# Side-chain replacements in a minibinder against a flavodoxin-like domain

A protein surface that combines arginines and lysines with exposed hydrophobic side chains poses a mixed chemical problem: charged groups are costly to take out of water, whereas nonpolar ones favor burial. The target here, a flavodoxin-like domain-containing protein, presents such a site to a helical minibinder of 72 residues. Nothing below is measured; the structures are computed, and every outcome is inferred from them.

Target sequence: MNALIVYESMFGNTRTLAEAIADGLTTQGVDARVTLAYDAPADLSDYALVIVGAPTHAHSLPRTTSRTEAAAWAADPTKELTLEPMAGASGVREWLKRIWLVGDPHFAVFSTRADIPSIFSGDACKAMTKGLKRRLARVDSHADFLVGLDNRLLEGEETRAREWASGLVPLPIA

Starting binder sequence: SDELVAALRRISLDDVRELLAERQRNFAALAAEYAGVTGDGEDDEEDREDLLEEMIGESVAINFRADFLRSQ

Each step makes one replacement in the working design, the best binder so far, and is compared with it.

1. Glu46 to Tyr, in binder helix 3, is predicted to destabilize the complex severely. The glutamate lies against target Arg134, but the variant cannot be placed reliably on the target, so there are no new contacts to explain the loss. Glu46 stays.

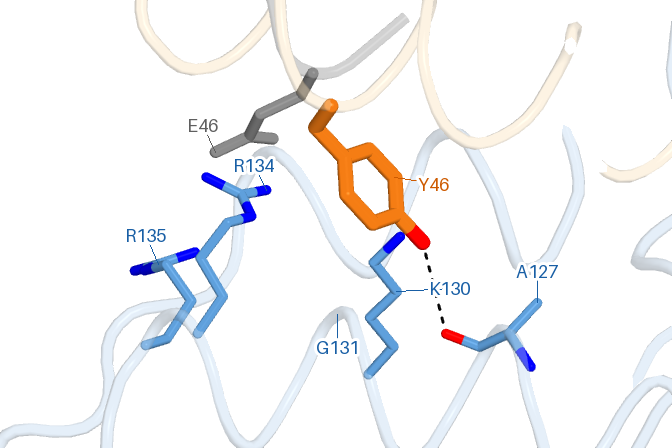
Glu46 to Tyr near target Lys130, Arg134 and Arg135, with the old side chain in gray, the new one in orange and target residues in blue. Each close-up shows one of several predicted models, with close polar atoms joined by dashes; a bond that most other predictions lack is treated as absent in the text.

2. Glu54 to Lys, also in helix 3, greatly reduces predicted binding. The glutamate hydrogen-bonds to target Ser60 and forms salt bridges with target Arg63 and Arg93. Lysine probably brings like charges together, and the variant, which has no well-defined binding mode, is dropped.

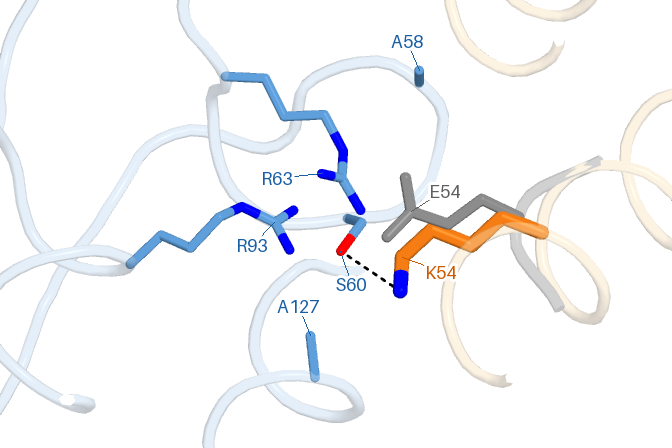
Glu54 to Lys, with target Ser60, Arg63 and Arg93.

3. Glu33 to Gln, in helix 2, leaves predicted binding essentially unchanged. A salt bridge to target Arg63 gives way to a hydrogen bond with target Thr65, suggesting that a neutral polar contact can substitute here. The working design keeps Glu33.

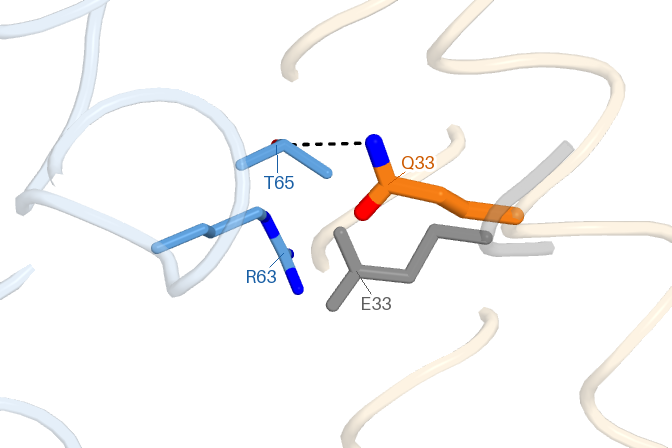
Glu33 to Gln beside target Arg63 and Thr65.

4. Asp50 to Tyr, in helix 3, is predicted to be highly damaging. The aspartate pairs with target Lys130 and Arg134, and a bulky neutral ring presumably cannot replace that attraction. The variant's position on the target becomes uncertain, and Asp50 remains.

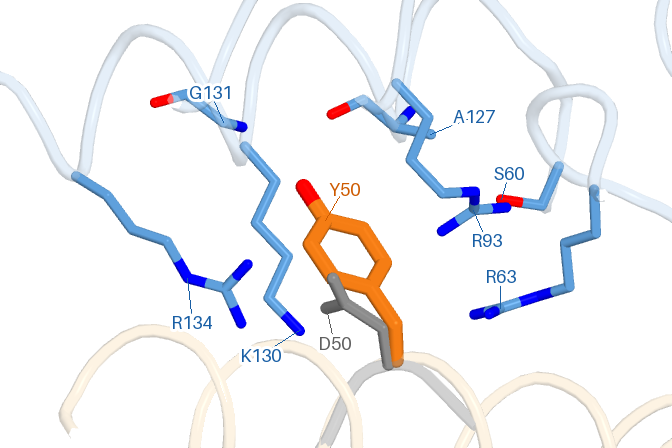
Asp50 to Tyr, superimposed on the earlier design's pose, with target Arg63, Arg93, Lys130 and Arg134.

5. Gly57 to Lys, in helix 3, is predicted to be tolerated, without benefit. Glycine only grazes target His59 and Phe120, while lysine rests against His59. There appears to be room for a long side chain, but the replacement is not kept.

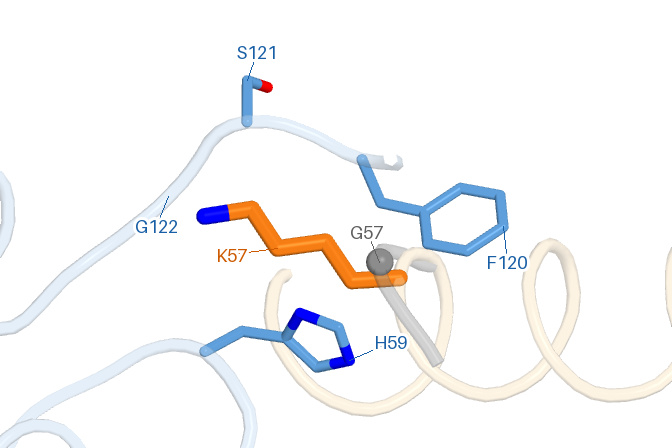
Gly57 to Lys near target His59 and Phe120.

6. Glu58 to Asn, in helix 3, improves predicted binding. Both side chains lie against target Ala58 and His59, but the hydrogen bond moves from His59 to the Ala58 backbone. The backbone of binder Gly57 now bonds to His59, and binder Leu4 and Ala61 meet target Phe120, although binder Glu3 leaves target Pro117. The shorter, neutral amide may let the helix settle better against this loop. Asn58 enters the working design.

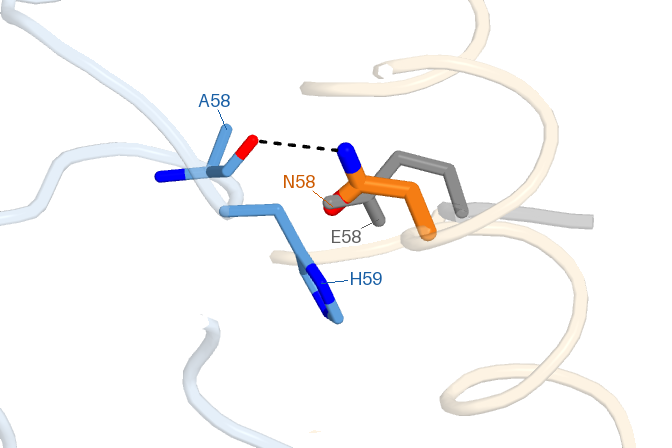
Glu58 to Asn, with target Ala58 and His59.

7. Glu54 to Thr comes out far behind in the prediction. Threonine still touches target Ser60 but loses the hydrogen bond to it and the salt bridges to target Arg63 and Arg93. Binder Asp50 also abandons target Lys130 and Arg134 for Ser60, and new ion pairs from binder Glu46 to target Arg134 and Arg135 do not compensate. Together with step 2, this suggests that the carboxylate itself matters. Glu54 is retained.

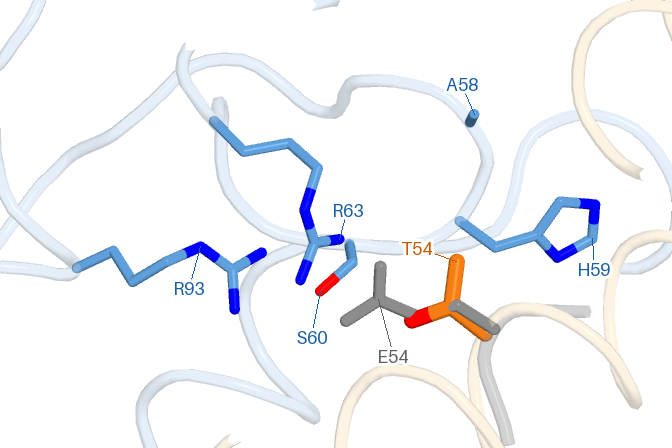
Glu54 to Thr among target Ser60, Arg63 and Arg93.

8. Glu46 to Tyr, now made alongside Asn58, leaves predicted binding about the same. Like glutamate, tyrosine leans on target Arg134. Elsewhere, binder Arg23 gains a hydrogen bond to target His59, and helix 1 rearranges its contacts around target Ile116, Pro117 and Ile119. The contrast with step 1 suggests that a replacement's effect can depend on the rest of the interface. Tyrosine is not adopted.

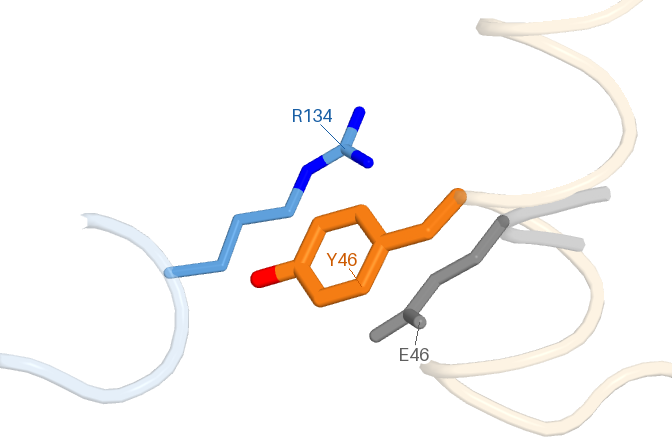
Glu46 to Tyr next to target Arg134.

9. Arg23 to Asp, in helix 2, is predicted to stabilize the complex. Arginine skims target Ala58, His59, Phe120 and Ser121, and aspartate skims only His59. Binder Asp15 and Leu19 gain contact with target Leu149 and Ile116, respectively, while the links from binder Arg25 to target Glu69 and from binder Gly57 to His59 lapse. The local contacts offer no clear explanation, though a more negative binder may suit this basic site. Asp23 is carried forward.

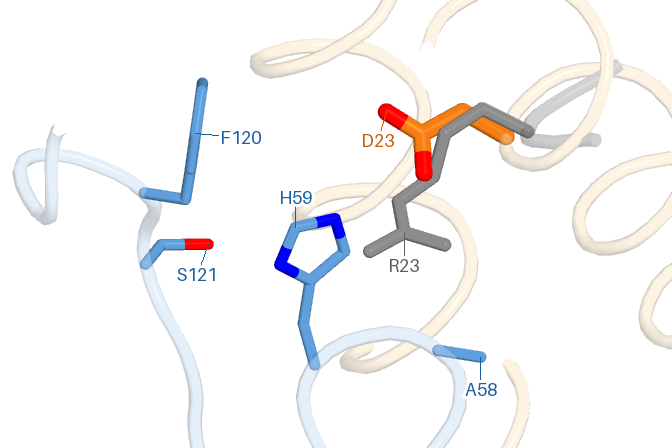
Arg23 to Asp, with target Ala58, His59, Phe120 and Ser121.

10. Arg65 to Phe, in helix 3, is predicted to boost binding substantially. Whereas arginine hardly reaches target Ile116, the new ring sits against target Phe120. Binder Leu8 also meets Phe120, and the Arg25 and Gly57 links lost in step 9 return. A likely reason for the gain is that a nonpolar ring extends the hydrophobic cluster around Phe120 in place of a charge that prefers water. Phe65 joins the working design.

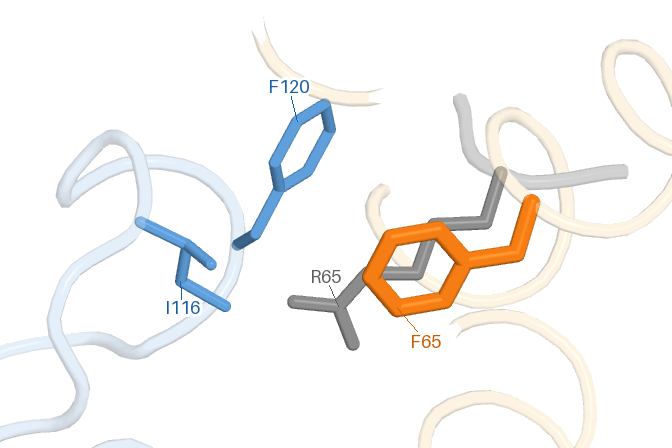
Arg65 to Phe near target Ile116 and Phe120.

11. Glu18 to Phe, in helix 2, comes out level in the prediction. Either residue contacts target Trp73, and binder Leu19 loses touch with target Ile116. Pairing aromatic rings brings no evident net gain here, so Glu18 stays.

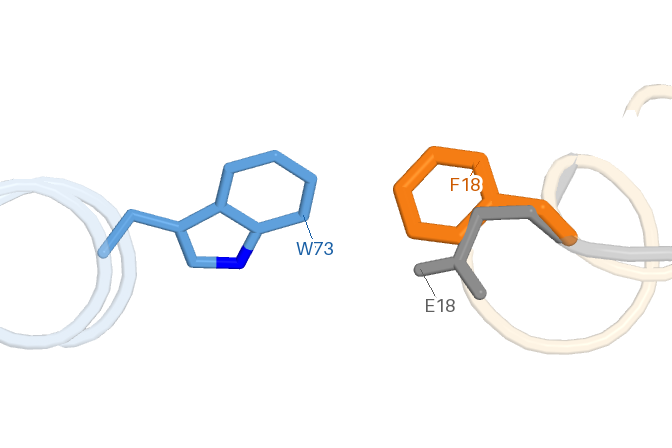
Glu18 to Phe beside target Trp73.

12. With Asp2 to Glu, in helix 1, predicted binding is effectively unchanged. Neither acid makes lasting contact with the target, and the separation of binder Glu18 from target Trp73 seems to cost little. The replacement is set aside.

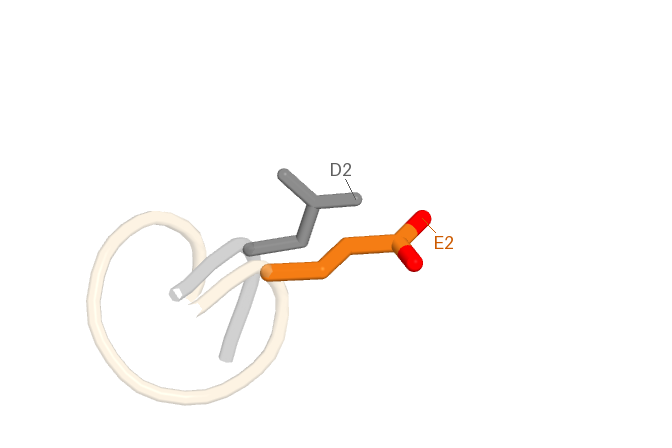
Asp2 to Glu, with no target residue close enough to draw.

13. Phe64 to Tyr, in helix 3, is predicted to be neutral. The ring stays against target Phe120, which probably explains why the added hydroxyl matters little. Binder Asn58 gains contact with target His59 as binder Glu18 leaves target Trp73. Phe64 is kept.

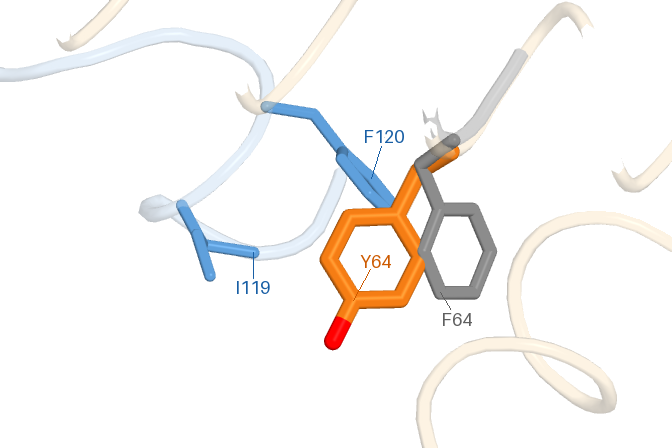
Phe64 to Tyr, with target Ile119 and Phe120.

14. Asp50 to Leu is predicted to diminish binding. The salt bridges to target Lys130 and Arg134 disappear, and leucine merely brushes target Arg63 and Lys130. As with tyrosine in step 4, the missing negative charge is the likely cause. Asp50 remains.

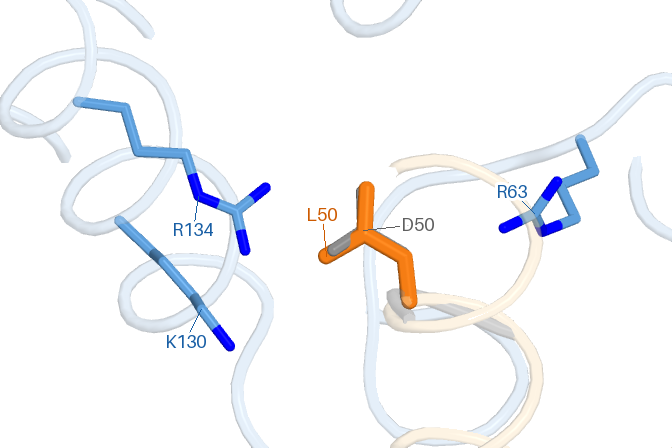
Asp50 to Leu among target Arg63, Lys130 and Arg134.

15. Phe65 to Tyr makes little difference to predicted binding. Tyrosine preserves the contact with target Phe120, although binder Leu19 slips from target Ile116. Either aromatic ring seems to serve, and the working design retains phenylalanine.

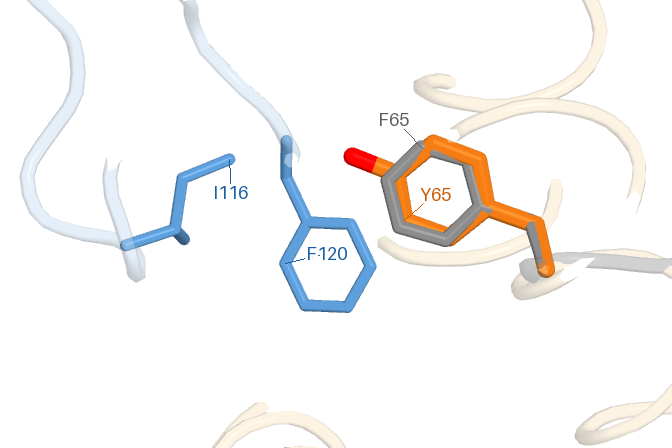
Phe65 to Tyr near target Ile116 and Phe120.

16. Glu46 to Asp comes out neither ahead nor behind in the prediction. In the working design, glutamate lies along target Arg134 and pairs with target Arg135. The shorter acid both touches and pairs with Arg134, an apparently even exchange that is not carried forward.

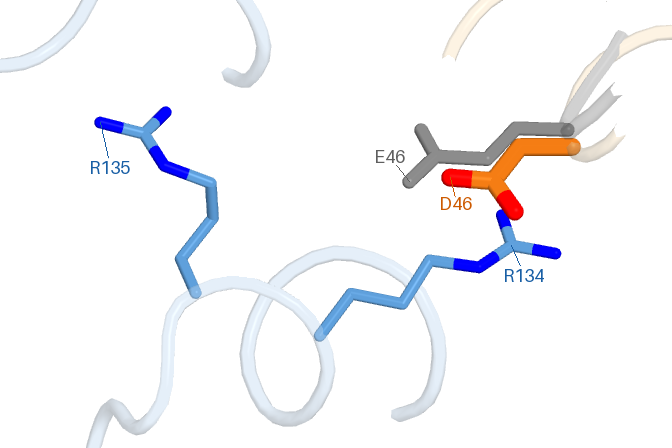
Glu46 to Asp, with target Arg134 and Arg135.

17. Arg25 to Met, in helix 2, is predicted to be tolerated, with no gain. The salt bridge to target Glu69 dwindles to a glancing contact. That ion pair may only just repay the cost of shedding water. Arg25 stays.

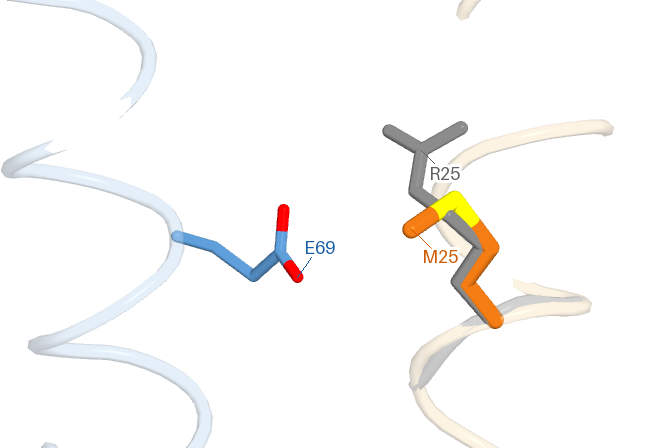
Arg25 to Met beside target Glu69.

18. Glu46 to Ala leaves predicted binding much as it is. Alanine gives up the salt bridge to target Arg135 but still touches target Arg134, while binder Glu33 gains packing against target Arg63. The charge at position 46 therefore looks dispensable in this design. Alanine is not adopted.

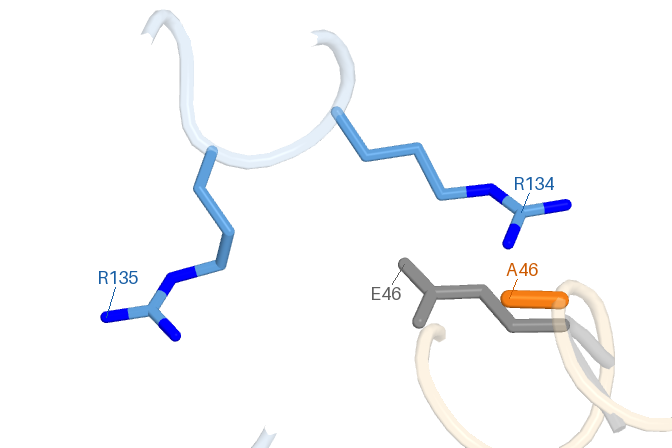
Glu46 to Ala near target Arg134 and Arg135.

The best design overall is the one reached in step 10, combining Glu58 to Asn, Arg23 to Asp and Arg65 to Phe. It comes out far ahead of the starting binder in the prediction, and its interface is modelled with confidence.

Final binder sequence: SDELVAALRRISLDDVRELLAEDQRNFAALAAEYAGVTGDGEDDEEDREDLLEEMIGNSVAINFFADFLRSQ

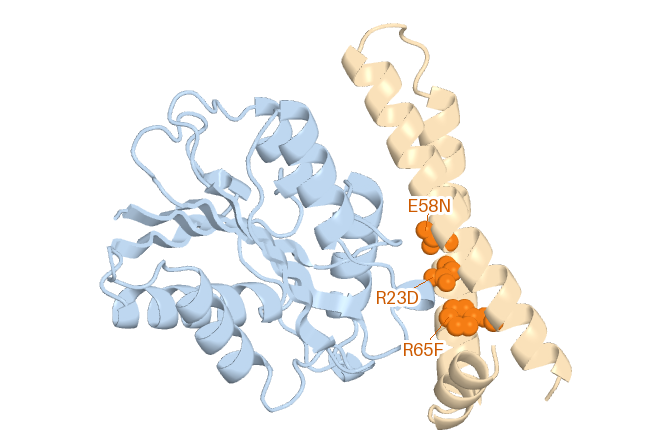
The final complex, with the target in pale blue, the binder in pale orange and the side chains that differ from the start as orange spheres.

The predictions favor a binder that meets the target's basic patch with carboxylates, above all Glu54 against target Ser60, Arg63 and Arg93, and Asp50 against target Lys130 and Arg134. Binder Asp47, Glu49 and Glu53 also form salt bridges in this patch, but their importance is untested.

Around target Phe120, the predictions favor nonpolar packing, with Phe or Tyr at binder positions 64 and 65 alongside Leu4, Leu8 and Ala61. Near target Ala58 and His59, they prefer Asn to Glu at binder position 58, and Asp to Arg at position 23.

Binder positions 2, 18, 25, 33 and 57 accept the replacements tried without predicted gain, as does position 46 once Asn58 is present. The choices to avoid, according to the predictions, are a positive or short neutral side chain at 54, a hydrophobic or aromatic one at 50, and arginine in place of the ring at 65.